Scientist: The target is an Ig-like domain-containing protein from Enterobacterales.

Target sequence: MRKTIGLIAILLVSSSTTATAGNNVYVKLSCENNTTVDITLKQQEQVGWADLSTPNGTRRAKFFMGAEDDKGVNSLTFSSLGIAFNIDYTADKKFTLKMISGGSGEYSCSVM

Starting minibinder: SSLIYPILLKEILLVAKGRGKLGRELSDEEIERYADAFESVFRDILAEAREAGVELSDEEEEEIVRAFRAAAKAILRGEPVSPETLAYFKRLAQ

Predicted structure:
């Protein structure tokens, strides 16, 4: 099973026969603090973005990097001029928004 | 300008944090692919800064991007950033 299928919000699962091909991957999260995060990733290019929406508006950050640590926690890092944040998740579909700049705090999230 | 250095430093720290989470060595091909992605994001951030009024010529942008890419690749390899690149960052910070 490909790693991208483990991203529980995938509406379109890449079934590419090669690692170099893929589809857009969608993840939409509802987080504490009246925040939503709408993630789109292009697996082949390692390119994507996340729209972070609050009552004050929507800000886009570009996908910077993904990593998996030795405890099985996956981290997706997004960055733009005004904000940077991580979306951390595990195989059990627990998501956490962790602000790095342009905000503060960590917030529990669920797939919409 | 002084506004560029904080931007550069933030992106370098993001590279370092991300590298620190990777539990394995990266191949040369993987390093180039990461560096391409980091550079693309960094160029977009610099474009946002220029649109917001930060003065940055095309020549200055290329110089900064080159230094950023070099630093990012060193970090991805688990190597120290070169003295030349560090000296450049120090000059930029002034």
């Amino acid at each position: 099973m490909r790693k991208t299928i483990g991203l529980i919000a995938i509406l379109l699962v890449s079934s590419s026969t090669t690692a170099t091909a893929g589809n857009n991957v969608y993840v939409k999260l509802s987080c504490e603090n009246n925040t939503t995060v709408d993630i789109t990733l292009k697996q082949q290019e390692q390119v994507g973005w996340a729209d972070l929406s609050t009552p004050n508006g929507t800000r886009r950050a570009k996908f910077f990097m993904g990593a998996e640590d030795d405890k099985g926690v996956n981290s997706l890092t997004f960055s733009s001029l005004g904000i940077a944040f991580n979306i951390d998740y595990t195989a059990d579909k627990k998501f956490t928004l962790k602000m790095i700049s342009g905000g503060s705090g960590e917030y529990s999230c669920s797939v919409m | 300008s002084s506004l560029i250095y904080p931007i550069l430093l933030k992106e370098i720290l993001l590279v370092a944090k991300g590298r620190g989470k990777l539990g394995r060595e990266l191949s040369d091909e993987e390093i180039e692919r990461y560096a391409d992605a980091f550079e693309s994001v960094f160029r977009d951030i610099l474009a946002e800064a220029r649109e917001a009024g930060v003065e940055l010529s095309d020549e200055e942008e290329e110089e900064i991007v080159r230094a950023f890419r070099a630093a990012a690749k060193a970090i991805l390899r688990g190597e120290p950033v070169s003295p030349e690149t560090l000296a450049y960052f120090k000059r930029l910070a002034q």

Every structure and binding outcome here is predicted by computation, not measured.

What does V15P do in the binder's first helix?

Colleague: It ranks far lower than the starting design, which remains the incumbent. V15 rests against target F64, whereas the mutant cannot be placed reliably on the target. Proline lacks the backbone NH a helix needs, so it probably distorts this binding helix.

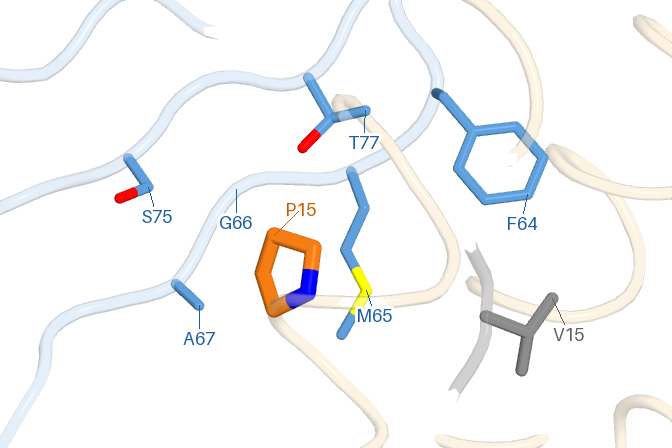
V15P laid onto the earlier pose near target F64 and M65, with the old side chain gray, the new one orange and target residues blue. Here and below, any dashes link polar atoms that lie close in one sampled model; the text goes by what most predictions agree on, which may be fewer bonds.

Scientist: And L22M, in the loop after that helix?

Colleague: That ranks lower. Binder L22 sits against target M65 and A67, which methionine only grazes. Both are hydrophobic, but leucine's branched, less flexible shape may fill the spot better.

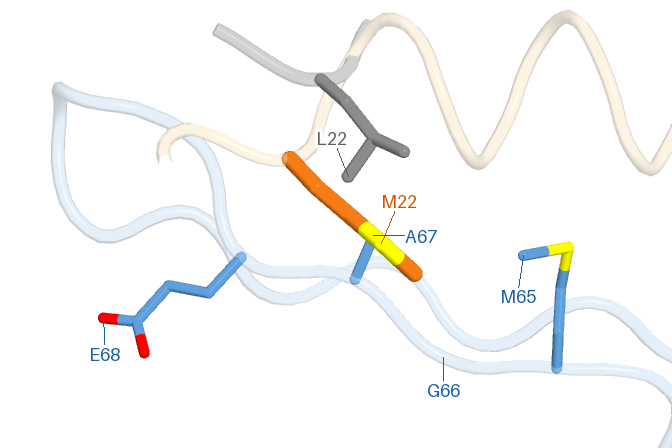
L22M beside target M65 and A67.

Scientist: What about E48D in the second helix?

Colleague: It is far less likely to bind, by the model. Binder E48 lies against target L81 and hydrogen-bonds to its backbone; with aspartate, no dependable pose emerges. The charge is unchanged, so the shorter reach is the likely problem.

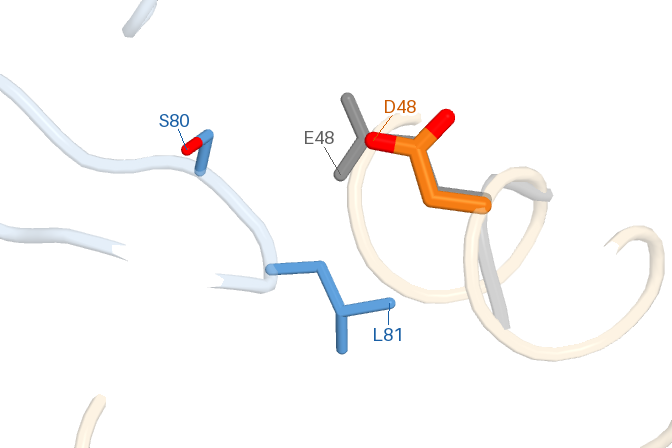
E48D laid onto the earlier pose near target S80 and L81.

Scientist: How does R19W in the first helix fare?

Colleague: It ranks worse. Binder R19 only brushes target M65, and tryptophan finds no lasting partner. Binder K10 gains a hydrogen bond to the backbone of target I83, so the contacts don't readily explain the drop.

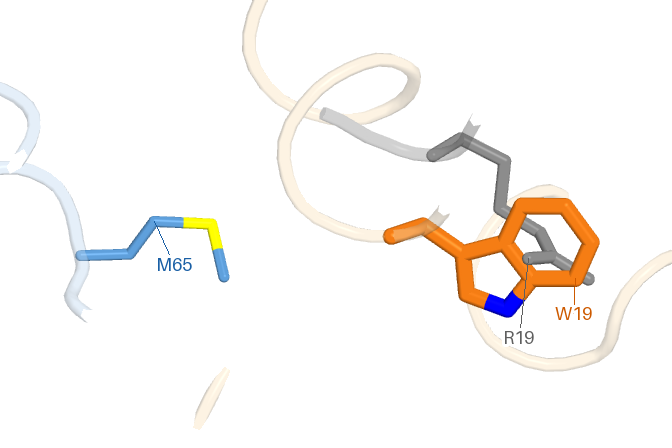
R19W near target M65.

Scientist: Suppose R33M, F38R and E48F go into the second helix together?

Colleague: That mutant ranks far lower, with no trustworthy placement. In the incumbent, R33 skims target Q46, F38 lies on target F64 and M65, and E48 bonds to the target's L81 backbone. Putting a charge against hydrophobic residues could hurt, as could losing that hydrogen bond, but no single mutation can be blamed.

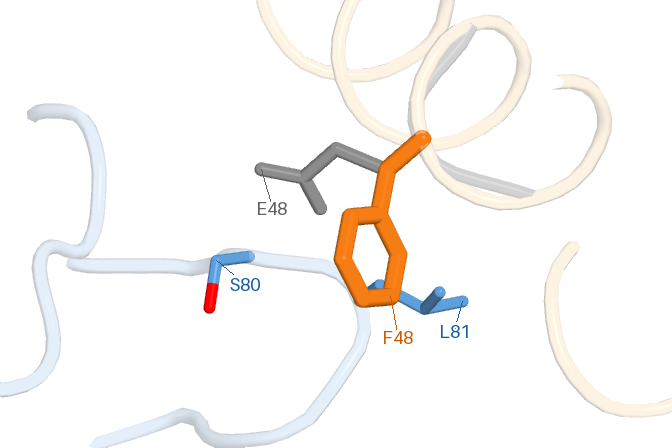
E48F laid onto the earlier pose beside target S80 and L81.

Scientist: What happens with K17Q in the first helix?

Colleague: It ranks far higher and becomes the incumbent. Binder K17 has no consistent partner, while glutamine hydrogen-bonds to target T77 and N86. Its neutral amide can both donate and accept hydrogen bonds, which plausibly suits these uncharged polar strand residues.

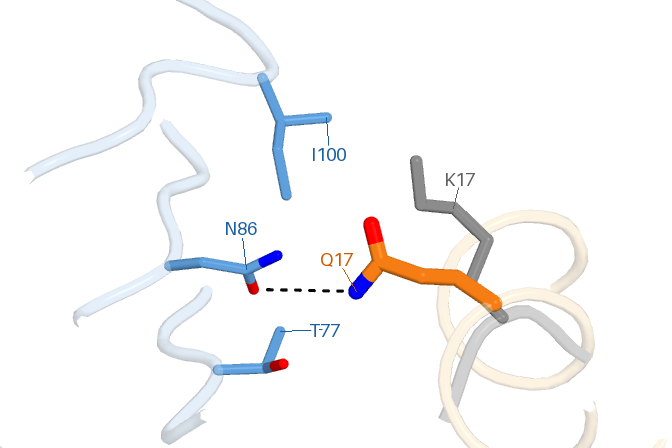
K17Q with target T77, N86 and I100.

Scientist: With Q17 in place, what about K21E at the end of that helix?

Colleague: It is expected to hurt badly. Binder K21 leans on target S75 and hydrogen-bonds to it. Glutamate makes only glancing contact with that serine and its surroundings. Target E68 and D88 are nearby, so a negative charge may be repelled.

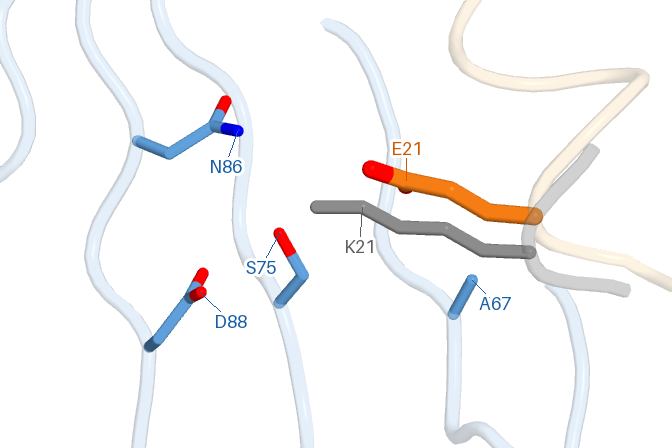
K21E among target A67, S75, N86 and D88.

Scientist: And R24Y in the following loop?

Colleague: It ranks far worse, and the model cannot settle on a binding position. Binder R24 has no persistent contact with the target, so no lost interaction accounts for this.

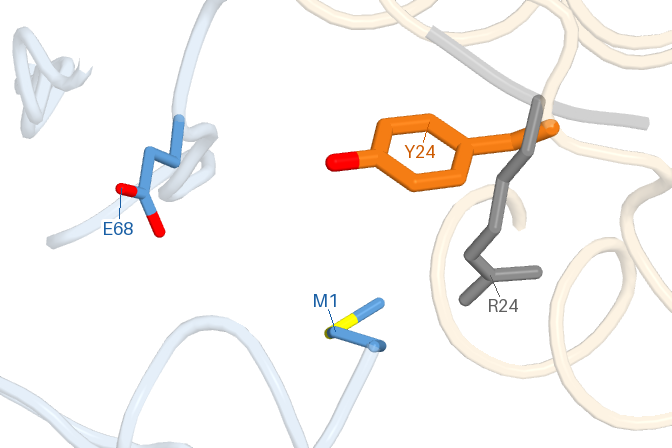
R24Y laid onto the earlier pose near target M1 and E68.

Scientist: What does Y34I do in the second helix?

Colleague: The mutant is much less likely to bind, by the model. Binder Y34 lies against target M65, and with isoleucine the pose becomes uncertain. A shorter, branched side chain probably cannot replace the broad ring against that methionine.

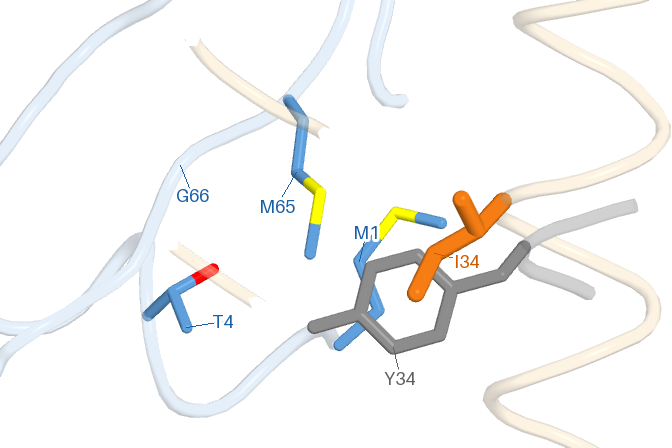
Y34I laid onto the earlier pose near target M65 and G66.

Scientist: How about L13Y, F38Q and P80E together?

Colleague: They rank higher, and all carry forward in the new incumbent. In the first helix, Y13 brushes target I100, where leucine had no regular contact. Q38 keeps phenylalanine's contact with target F64 but not M65. Loop position 80 stays off the interface.

Elsewhere, binder K21 and G23 gain backbone-to-backbone hydrogen bonds with target D69 and E68 respectively, and binder R33 settles against target Q46, while binder I45 leaves target S79. The new backbone pairing may explain the gain, but we can't credit any one mutation.

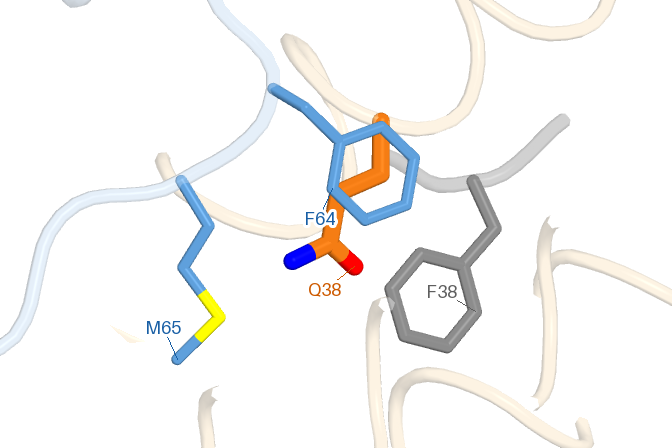
F38Q beside target F64 and M65.

Scientist: What about E11R in the first helix?

Colleague: It ranks far below the incumbent. Binder E11 hydrogen-bonds to target S79, and the arginine mutant has no reliable pose. Arginine is longer, oppositely charged and unable to accept a hydrogen bond through its side chain, any of which could matter.

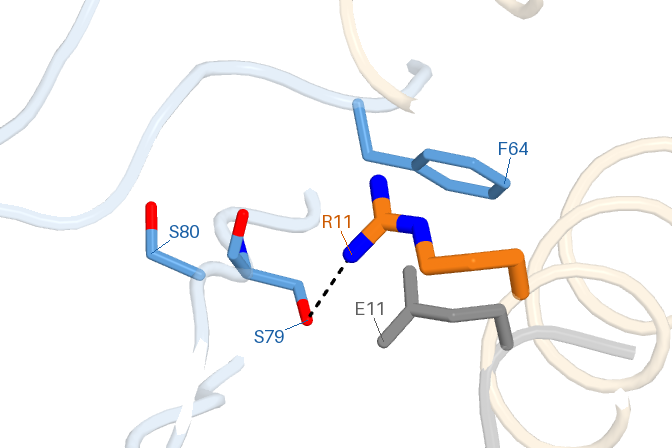
E11R near target F64, S79 and S80.

Scientist: And its neighbor, K10Q?

Colleague: That ranks about the same, so the incumbent keeps K10. Lysine hydrogen-bonds to target S79 and the S80 backbone; glutamine bonds to target S101 instead. The new partner seems to compensate, suggesting that positive charge isn't essential here.

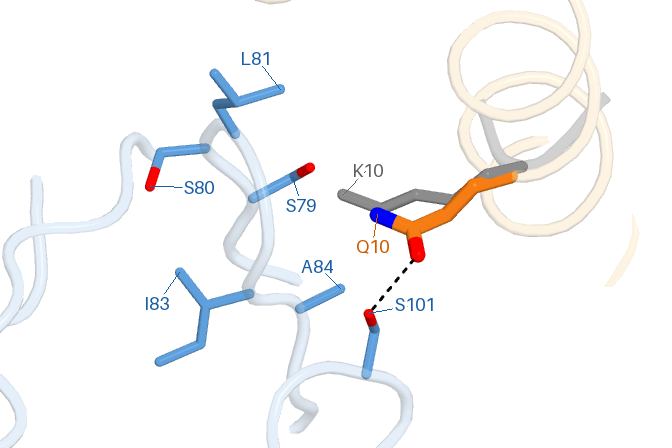
K10Q with target S79, S80 and S101.

Scientist: What does G18Q do in the same helix?

Colleague: It ranks level with the incumbent and isn't kept. Binder G18 hardly reaches target M65 and A67. Glutamine nestles against target M65, S75 and T77, hydrogen-bonding to the M65 and S75 backbones and the S75 and T77 side chains. However, binder K21 and G23 lose their backbone pairing, and binder K10 loses its bond to target S79. Gains and losses appear to cancel.

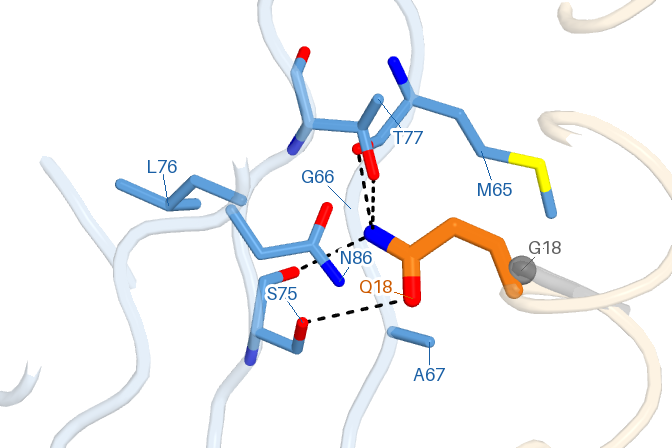
G18Q with target M65, S75 and T77.

Scientist: How does Q38Y in the second helix compare?

Colleague: It ranks much worse. Binder Q38 touches target F64, and tyrosine adds M65. But binder Q17 loses its bond to target T77, binder K21 its backbone bond to target D69, and binder L22 its contact with target M65. The bulky ring may push neighboring parts of the interface out of position.

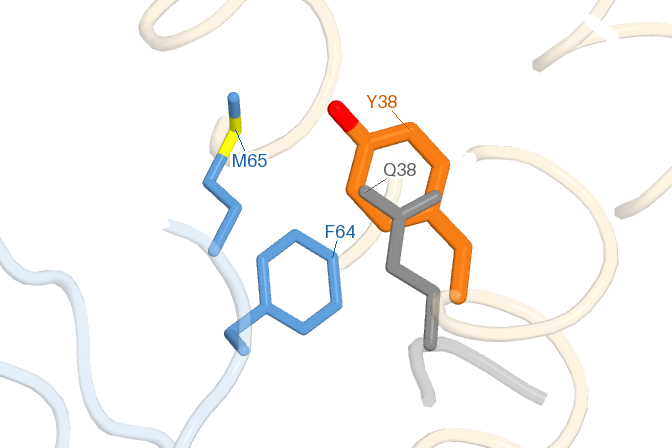
Q38Y against target F64 and M65.

Scientist: And A37N, just beside it?

Colleague: That is expected to help, and it becomes the incumbent. Binder A37 scarcely meets target Q46 and F64. Asparagine rests against Q46 and hydrogen-bonds to the target backbone at F63 and F64. Its short amide seems well matched to that strand's exposed backbone, apparently outweighing lost contacts between binder Y34 and target G66, and binder V41 and target S79.

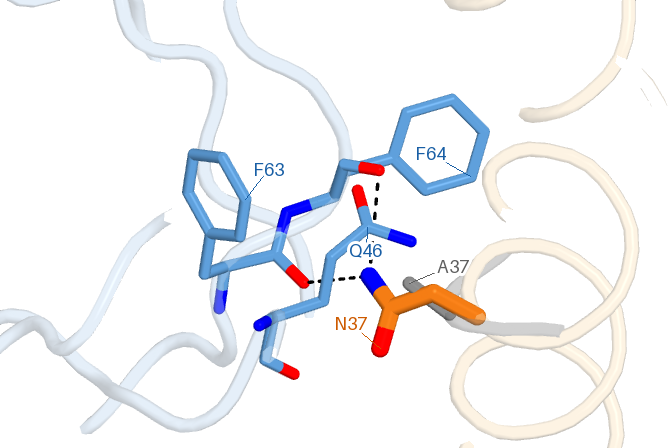
A37N with target Q46, F63 and F64.

Scientist: What if Q17G, N37G and Q38F are combined?

Colleague: The combination ranks lower. The glycines give up Q17's bonds to target T77 and N86, and N37's to the target's F63 and F64 backbone. F38 reaches target M65 as well as F64, but the backbone pairing of binder K21 and G23 disappears. Fewer hydrogen bonds could explain the drop, though the mutations' effects can't be separated.

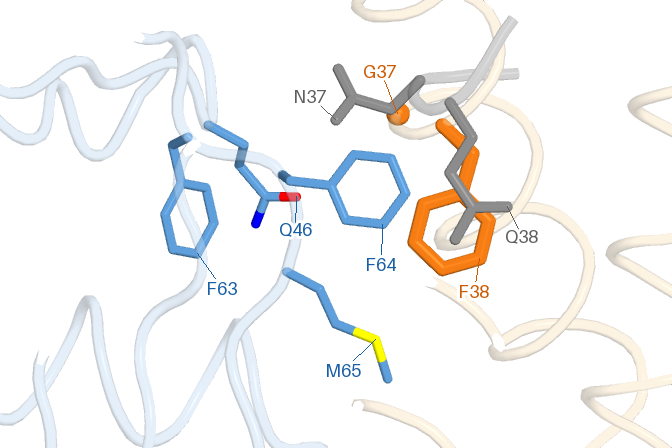
Q38F and N37G near target Q46, F63, F64 and M65.

Scientist: What about Q17F alone?

Colleague: It ranks roughly equal, so Q17 stays. Phenylalanine replaces the hydrogen bonds to target T77 and N86 by lying across those residues and target K98 and I100. Binder K21 also trades its hydrogen bond with target S75 for a salt bridge to target D88. Close packing can apparently substitute for hydrogen bonding at position 17.

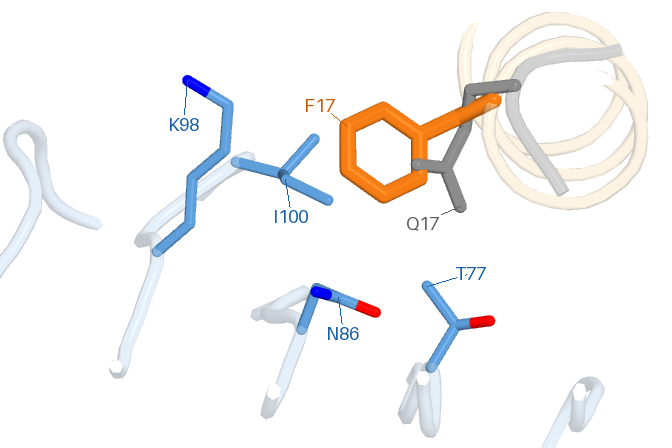
Q17F against target T77, N86, K98 and I100.

Scientist: And Q17P?

Colleague: It is far less likely to bind, by the model. The bonds to target T77 and N86 vanish, proline finds no stable partner, and the binder adopts a different pose. Proline probably disrupts the first helix as well as removing a useful side chain.

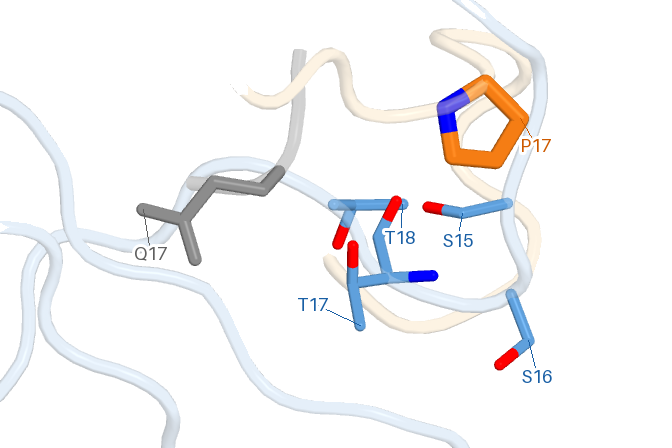
Q17P with the old binder laid onto the new pose, near target S15, S16, T17 and T18.

Scientist: Which design is best overall?

Colleague: The incumbent carrying L13Y, K17Q, A37N, F38Q and P80E. It ranks far higher than the start, and its interface is predicted with confidence.

Its sequence is: SSLIYPILLKEIYLVAQGRGKLGRELSDEEIERYADNQESVFRDILAEAREAGVELSDEEEEEIVRAFRAAAKAILRGEEVSPETLAYFKRLAQ

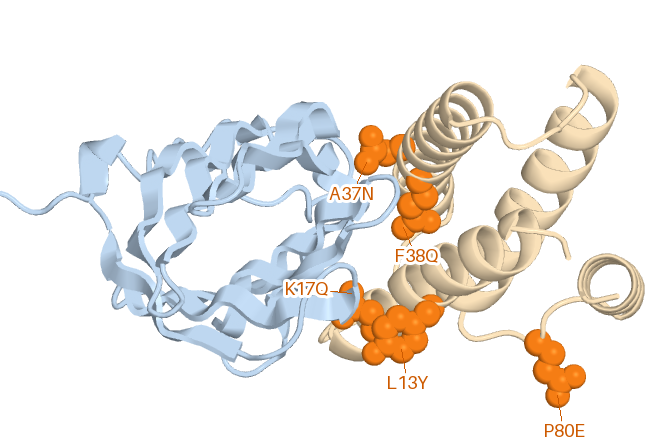
The whole final complex, with the target pale blue, the binder pale orange and side chains that differ from the start as orange spheres.

Scientist: So what does this target want from a binder?

Colleague: The predictions favor hydrophobic cover for its strand residues F64 and M65, chiefly from binder L14, V15, L22, Y34 and V41, with leucine preferred at 22 and the aromatic ring at 34. Binder I7, I45 and E48 gather around the target's loop residue L81.

Around those patches, they favor polar side chains of suitable reach and charge: binder E11 for target S79, E48 for the target's L81 backbone, K21 for target S75, and N37 for the target's F63 and F64 backbone. Binder D44 forms a salt bridge with target K62. Position 17 does well with glutamine or phenylalanine engaging target T77 and N86, and position 10 accepts lysine or glutamine. The backbone pairing with target E68 and D69 looks worth preserving.

They disfavor proline at binder positions 15 and 17, charge reversal at 11 or 21, a shorter acid at 48, and tyrosine in place of Q38. Large aromatics at 19 and 24 also rank lower, for unclear reasons. Added contacts are expected to help mainly when the rest of the interface survives them.